# Tuning a minibinder against dynein light chain

Target, dynein light chain from Hypocreomycetidae: MSDIKATETPAPREKLEAQIKSADMTEDMQQESIEVAQEAMAKFTIEKDIAQHIKRTFDERKGPTWHCIVGRNFGSFVTHETKHFIYFYLGHCAILLFKTQ

Starting design, an 88-residue minibinder: GEDNVFVIVLQKGKKTYIFPLGDPDGVEVVDVDDVLVPPAGKPFETESMPLPKNEKDFEKNIKEVEKILKKKSKKLLKEFKKLKKLFK

The two are predicted to dock like this:
């Protein structure tokens, strides 16, 4: 019982801090995007599952159609519905979330 | 993938086109329920524009994409030009 003498464990993954790189989105929705992403990363390790959780959560809460791209480093050009775009880093993941019609 | 993936998302009419340019596994993604995990690569900048209101706005989106790709990668520009015929 003391043979695994772990030092203080760092904060859980759901406490990863977001770095917003670009947003056309209300402050409340930006915060919601970050919280849902933190939740997804706490539940899933596979990037596809993380992206799917975020996309489906936003489709359910805000209506379709949301798209979510999760990766480490990528470039993009996206057209999106006004006030429905955010691009942020969370840990090692770049997360792009936006709505189209 | 071994090179950067540059994800293009464009809307024409009611269709949304998602092109992971440079992705060896995919050339075209035309599905609103898809998610994408691009391979790791060198950072590219992310650019965004509002949805086009009409055909003229769509042509502006096309020109802007071509401008960006011309500066970043002639290989990706050539790939994009081939895919432009898929817009309906």
């Amino acid at each position: 019982m003391s043979d695994i003498k772990a030092t203080e464990t760092p904060a859980p993954r759901e406490k990863l801090e977001a770095q917003i790189k670009s947003a056309d989105m209300t402050e409340d929705m930006q915060q919601e995007s970050i919280e849902v992403a933190q939740e997804a990363m706490a539940k899933f390790t596979i990037e596809k599952d993380i992206a799917q959780h975020i996309k489906r959560t936003f489709d359910e809460r805000k209506g379709p159609t949301w798209h979510c791209i999760v990766g480490r480093n990528f470039g993009s050009f996206v057209t999106h519905e006004t006030k429905h775009f955010i691009y942020f880093y969370l840990g090692h993941c770049a997360i792009l979330l936006f709505k189209t019609q | 993938g071994e090179d950067n993936v540059f994800v293009i998302v464009l809307q024409k009419g009611k269709k949304t086109y998602i092109f992971p340019l440079g992705d060896p596994d995919g050339v075209e993604v035309v599905d609103v329920d898809d998610v994408l995990v691009p391979p790791a690569g060198k950072p590219f900048e992310t650019e965004s524009m509002p949805l086009p209101k009409n055909e003229k706005d769509f042509e502006k989106n096309i020109k802007e994409v071509e401008k960006i790709l011309k500066k970043k990668s002639k290989k990706l520009l050539k790939e994009f030009k081939k895919l432009k015929k898929l817009f309906k």

The site centers on the target strand from Gly75 to His80, which forms backbone hydrogen bonds with the binder's first and fourth strands. Target Phe77, midway along it, also meets a binder helix. A long binder loop reaches a second target strand at Cys68 to Val70 and the target helix carrying Lys48, Ala51, Gln52 and Lys55.

All structures and binding changes here come from a computational model, and none is measured. Each variant is built on the running best, initially the starting design, and compared with it.

1. After Phe6→Tyr/Glu45→His/Ser48→Ala, predicted affinity is lower. In the binder's first strand, Tyr6 still lies against target Gly75 and Ser76 but loses Phe77. In the fourth strand, Ala48 keeps target Phe85 but lacks the hydroxyl that bonded to His80. Loop residue 45 retains its backbone bond to target Ser76. Either loss could matter, but the substitutions cannot be judged separately.

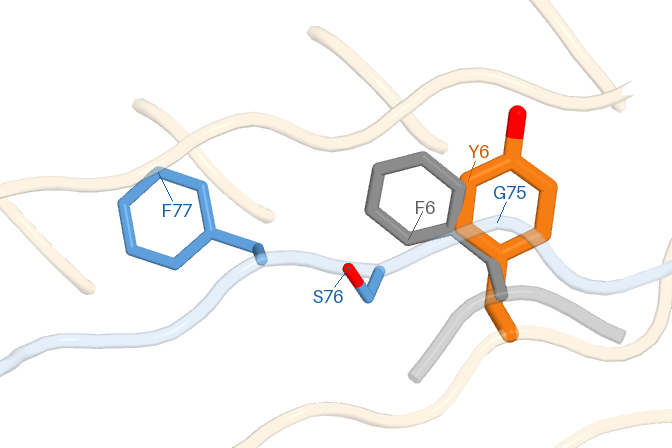
Phe6→Tyr, with the old side chain in gray, the new one in orange, and target Gly75, Ser76 and Phe77 in blue. These views use one predicted model apiece and draw its polar contacts as dashes; a bond that most other predictions lack is treated as absent in the text.

2. The modelled outcome of Lys42→Arg is a less stable complex. Both positively charged side chains only graze target Asn73 from this binder loop position, and binder Gln11 gains a contact with target Thr100. The contacts do not explain the decline.

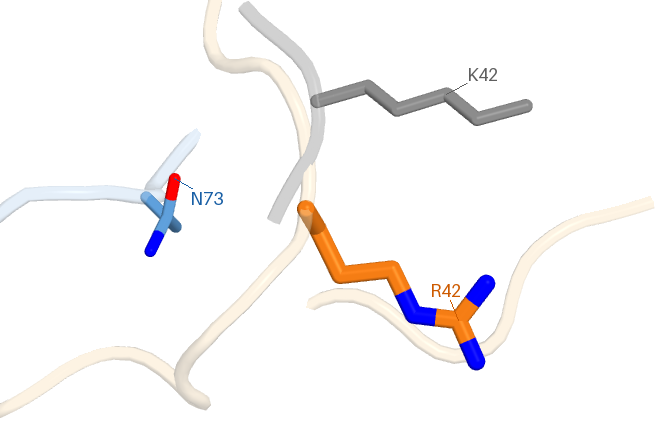
Lys42→Arg beside target Asn73.

3. Introduced into the binder, Val32→Tyr/Asp33→Tyr/Asn61→Met compromises predicted affinity. In the long loop, residue 32 moves from target Thr65 and His67 to Lys48 and Ala51. Residue 33 trades its salt bridge with target Lys55 for contact with Ile69 and a backbone bond to Val70. Met61, in the binder helix, settles against target Phe77 and Thr79. Binder Val35 and Val37 lose contacts with the target helix, suggesting that the bulky tyrosines displace useful packing.

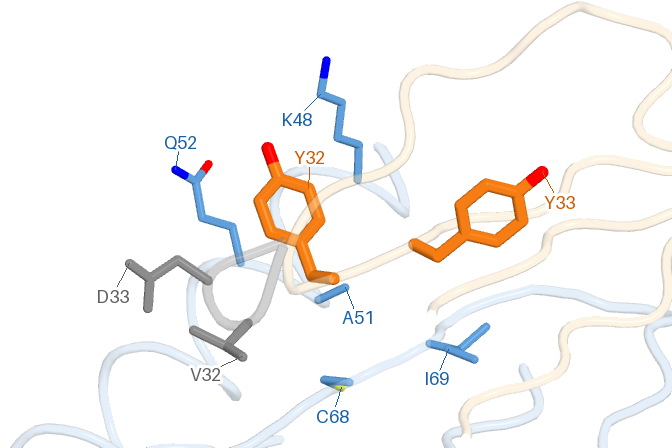
Val32→Tyr/Asp33→Tyr near target Lys48, Ala51, Gln52, Cys68 and Ile69, with the old binder overlaid on the new pose.

4. The grip of the Asp33→Gln variant is predicted to loosen. Binder Asp33 pairs with target Lys55 but also sits near the negatively charged Asp59. Neutral glutamine removes both attraction and repulsion, and finds no lasting contact of its own. The salt bridge apparently outweighs the unfavorable neighbor.

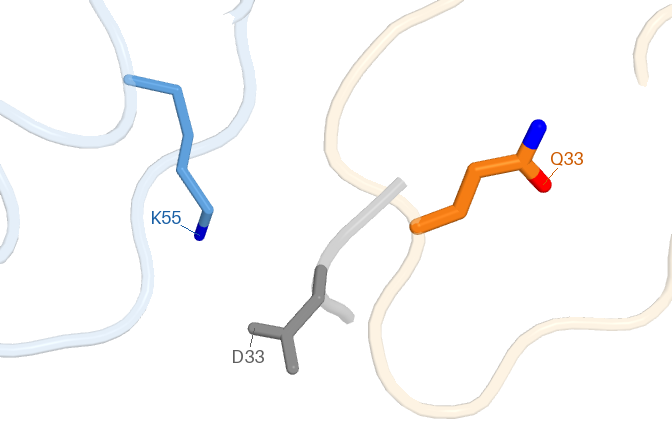
Asp33→Gln beside target Lys55.

5. When Asn61→Trp is applied, modelled binding weakens sharply. The asparagine in the binder helix only brushes target Phe77 and Thr79, and with tryptophan the binder cannot be placed reliably. Methionine fits here in variant 3, so the trouble may be the size and rigidity of the indole ring.

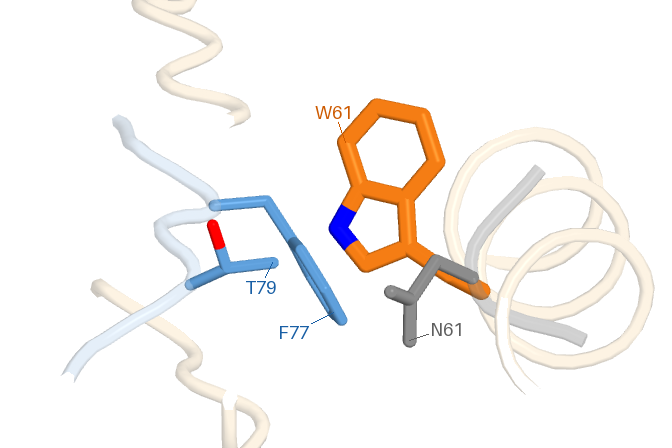
Asn61→Trp beside target Phe77 and Thr79.

6. Gly41→Pro versus the running best: the predicted advantage goes to the running best. This loop position loses its backbone hydrogen bond to target Asn73, and binder Pro38 leaves target Ile69. Proline has no amide hydrogen and restricts the backbone, so it may prevent a loop shape that glycine allows.

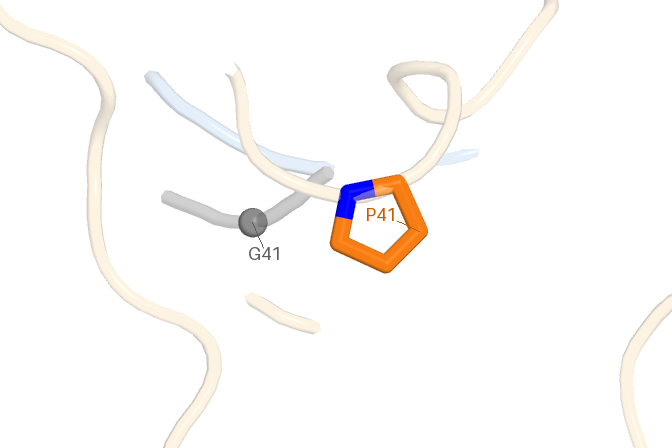
Gly41→Pro, with the old binder overlaid on the new pose.

7. After Phe6→Thr, computed affinity is far lower. The binder's phenyl ring lies across target Gly75, Ser76 and Phe77, whereas the threonine variant has no dependable binding arrangement. Threonine generally suits strands, but it is probably too small and polar to cover this surface.

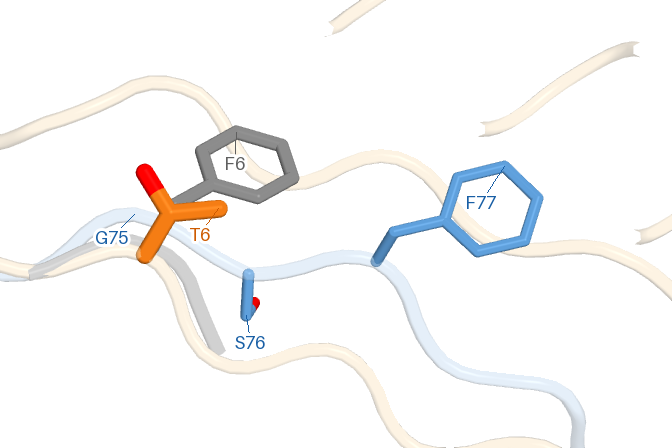
Phe6→Thr beside target Gly75, Ser76 and Phe77.

8. Val7→His/Val9→Met/Ile68→Val is predicted to destabilize the complex greatly. In the running best, both first-strand valines form backbone bonds to the target, with Val7 against target Ile69 and Val9 against target Val78 and Phe98. Ile68, in the binder helix, touches target Phe77. The variant yields no trustworthy complex. Replacing compact, strand-favoring valines may disturb the pairing, though no substitution is isolated.

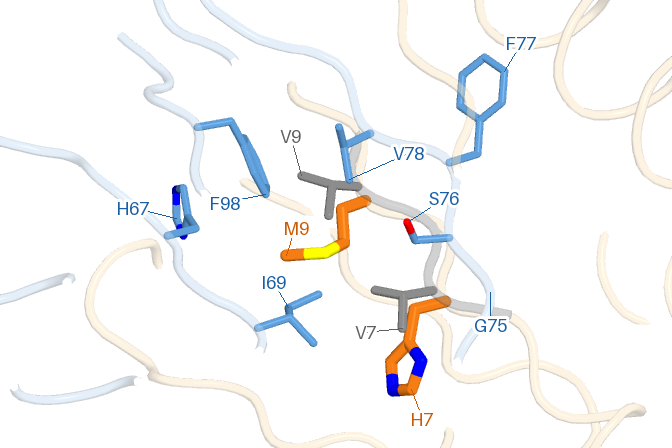
Val7→His/Val9→Met among target His67, Ile69, Gly75 to Val78, and Phe98.

9. Introduced into the binder loop, Val32→Ala improves predicted affinity. Valine's packing against target Thr65 and His67 gives way to a hydrogen bond from the alanine backbone to target Lys55. Binder Gly41 now bonds backbone to backbone with target Asn73. A smaller side chain may let the loop settle more comfortably. This variant becomes the running best.

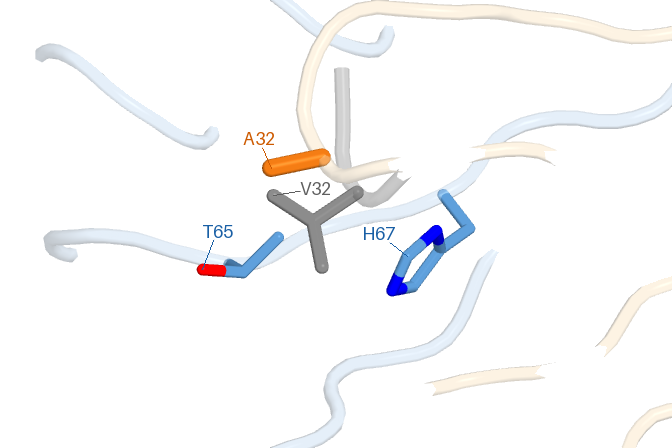
Val32→Ala beside target Thr65 and His67.

10. The modelled grip of the Ser48→Phe/Met49→Gln/Ile68→Trp variant loosens greatly. In the fourth strand, Phe48 reaches target Ser22 and His80 as well as Phe85, and Gln49 preserves methionine's contacts. Trp68 spreads from target Phe77 onto Ser76, while binder Phe6 loses both of those partners and binder Val35 loses target Lys55. The tryptophan may crowd out Phe6, although the other substitutions could contribute.

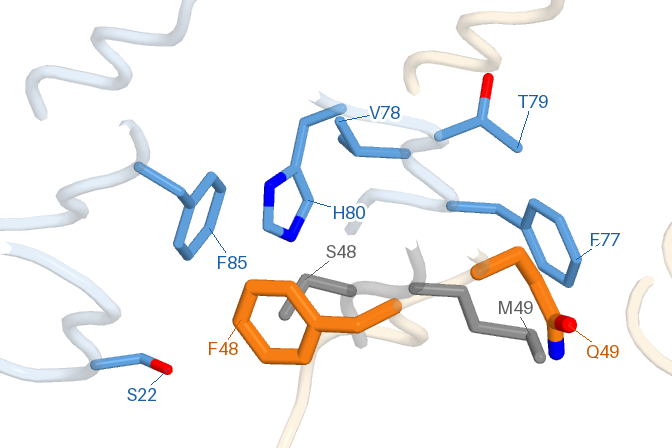
Ser48→Phe/Met49→Gln near target Ser22, Phe77 to His80, and Phe85.

11. With Val35→Asp applied, binding is expected to weaken severely. This loop valine rests against Lys48, Ala51, Gln52 and Lys55 of the target helix. Aspartate holds no steady contact, the binder shifts, and its Leu36 and Val37 lose interactions too. Despite the lysines, the patch seems to favor a nonpolar partner, probably because alanine and the lysines' hydrocarbon stems form its surface.

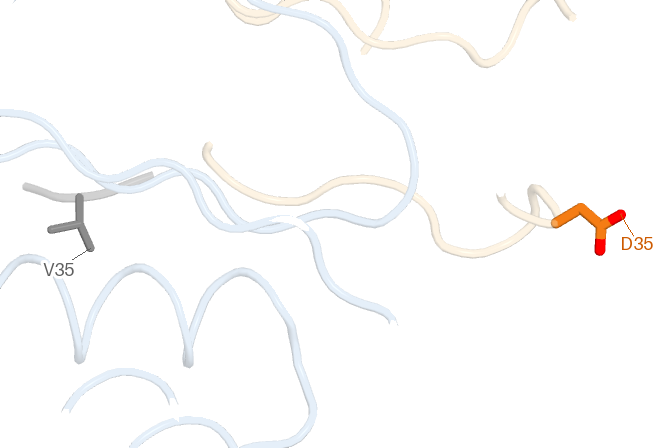
Val35→Asp, with the old binder overlaid on the new pose.

12. Between Leu51→Asn and the running best, predicted binding favors the running best. Just past the binder's fourth strand, leucine touches target Thr79, His80, Glu81, Thr100 and Gln101. Asparagine keeps the backbone pairing with His80 and adds a side-chain hydrogen bond to it, but loses the other partners. That bond seems a poor exchange for leucine's broad packing.

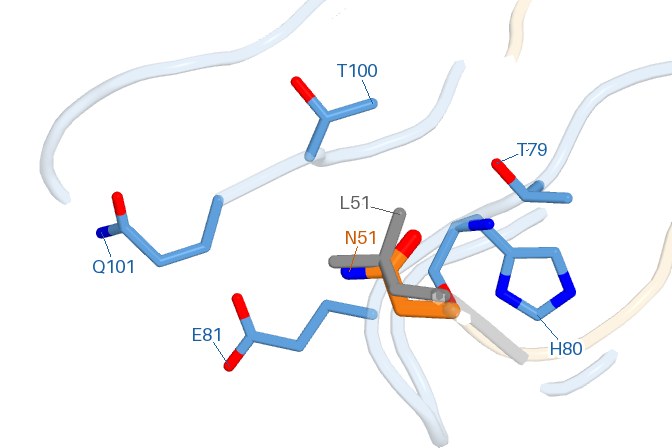
Leu51→Asn among target Thr79, His80, Glu81, Thr100 and Gln101.

13. After Val9→Asn/Ser48→Lys/Ile68→Phe, predicted affinity is much lower. The original binder residues touch target Val78 and Phe98, Phe85, and Phe77, respectively, and the variant's placement is too uncertain to assign new contacts. A polar asparagine in Val9's hydrophobic setting is a plausible cause. However, both this variant and variant 8 also change position 68, so the blame remains open.

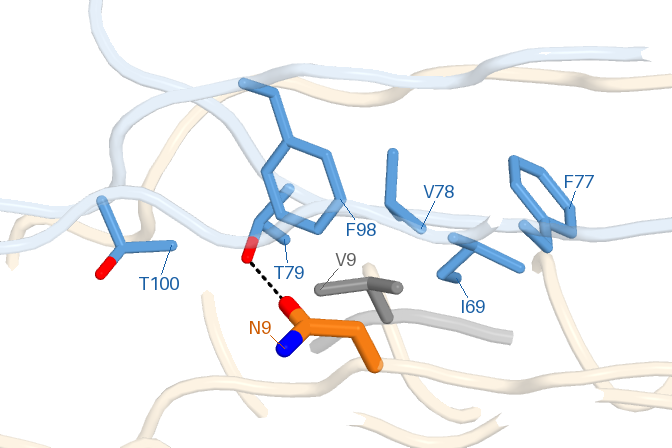
Val9→Asn among target Ile69, Phe77 to Thr79, Phe98 and Thr100.

14. The computed outcome of Pro20→Leu is a far more stable complex. Neither residue, in the binder's second strand, makes sustained contact with the target. Elsewhere, binder Val5 gains target Phe74, the Ala32 backbone bonds to target His67, and Asn61 meets target Phe77, while binder Pro43 and Ile68 lose their contacts with target Asn73 and Phe77. Proline disrupts strand hydrogen bonding, so its removal may help the binder's sheet present its binding surface. Leu20 joins Ala32 in the running best.

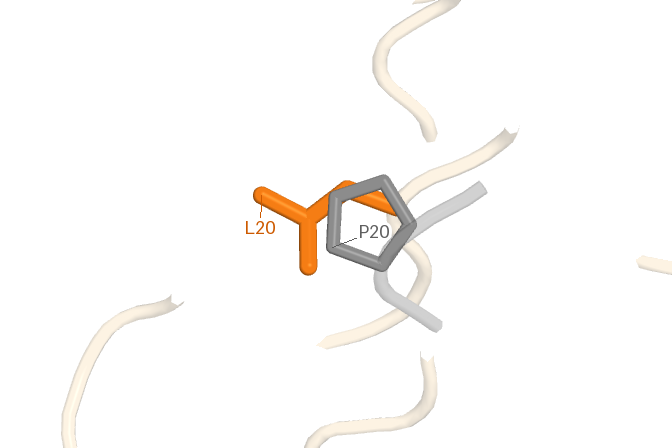
Pro20→Leu, with no target residue near enough to draw.

15. Introduced together, Ile8→Val/Gly22→Glu/Phe44→Met improve predicted affinity. First-strand residue 8 still only skims target Phe77, and second-strand residue 22 still has no steady target contact. In the loop, Met44 keeps target Gly75 but gives up Phe74. Target Thr79 now bonds to the backbones of binder Met49 and Pro50, losing one link to Val9, and binder Gln11 reaches target Gln101. The gain may be indirect and cannot be assigned to any one substitution. All three are carried forward.

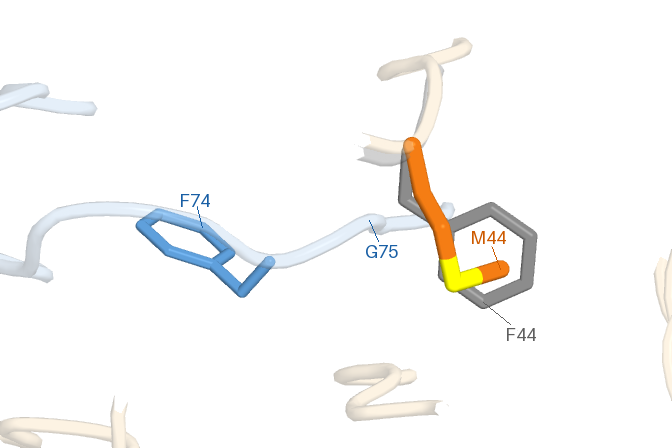
Phe44→Met beside target Phe74 and Gly75.

16. The grip of the Leu10→Phe/Gly41→Tyr/Met44→Val variant is expected to loosen drastically. First-strand Phe10 keeps target Phe77. Tyr41 still bonds to target Asn73, but no longer backbone to backbone, and Val44 moves from target Gly75 to Asn73, Phe74 and Tyr87. Binder Val5 loses target Phe74, and hydrogen bonds to target Thr79 shift from binder Met49 and Pro50 to Val9 and Gln11. As in variant 6, losing glycine may distort the loop, though its effect is not isolated here.

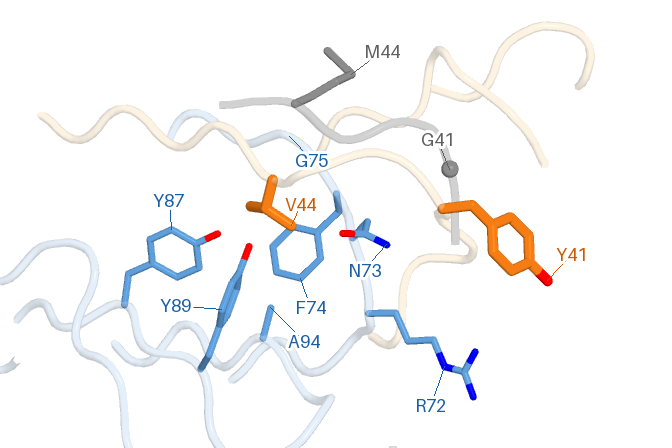
Gly41→Tyr/Met44→Val near target Arg72 to Gly75, Tyr87, Tyr89 and Ala94.

17. When Ser48→Val is applied, predicted binding stays about the same. Valine keeps serine's contact with target Phe85 and adds His80, with no evident benefit. This fourth-strand position appears to accept either small side chain, and the running best keeps serine.

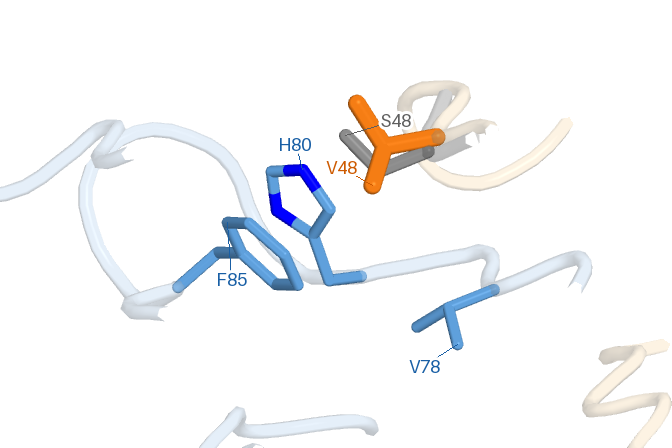
Ser48→Val beside target Val78, His80 and Phe85.

The best design overall carries Ile8→Val/Pro20→Leu/Gly22→Glu/Val32→Ala/Phe44→Met. It is predicted to bind far better than the starting design, with a confidently modelled interface.

Final design: GEDNVFVVVLQKGKKTYIFLLEDPDGVEVVDADDVLVPPAGKPMETESMPLPKNEKDFEKNIKEVEKILKKKSKKLLKEFKKLKKLFK

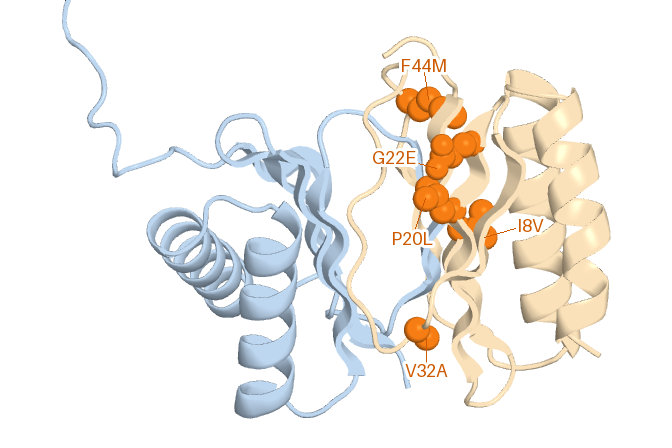
The final complex, with the target in pale blue, the binder in pale orange, and side chains that differ from the start as orange spheres.

For this target, the predictions favor backbone pairing along target Gly75 to His80, supplied by binder positions 5, 7, 9, 45, 47, 49 and 51. Hydrophobic binder side chains surround that pairing: Phe6 over target Gly75 to Phe77, Val9 against target Val78 and Phe98, and Leu51 across target Thr79 to Glu81. Behind the interface, the binder's second strand does much better with leucine than proline at position 20.

In the long binder loop, the predictions favor a small residue at 32, a negative charge at 33, a compact nonpolar side chain at 35 and glycine at 41. Position 48 accepts serine or valine. They argue against small polar replacements at 6 and 51, aspartate at 35, proline at 41, arginine at 42 and tryptophan at 61. Large side chains at 48 and 68 are also suspect, although they appear only in combination.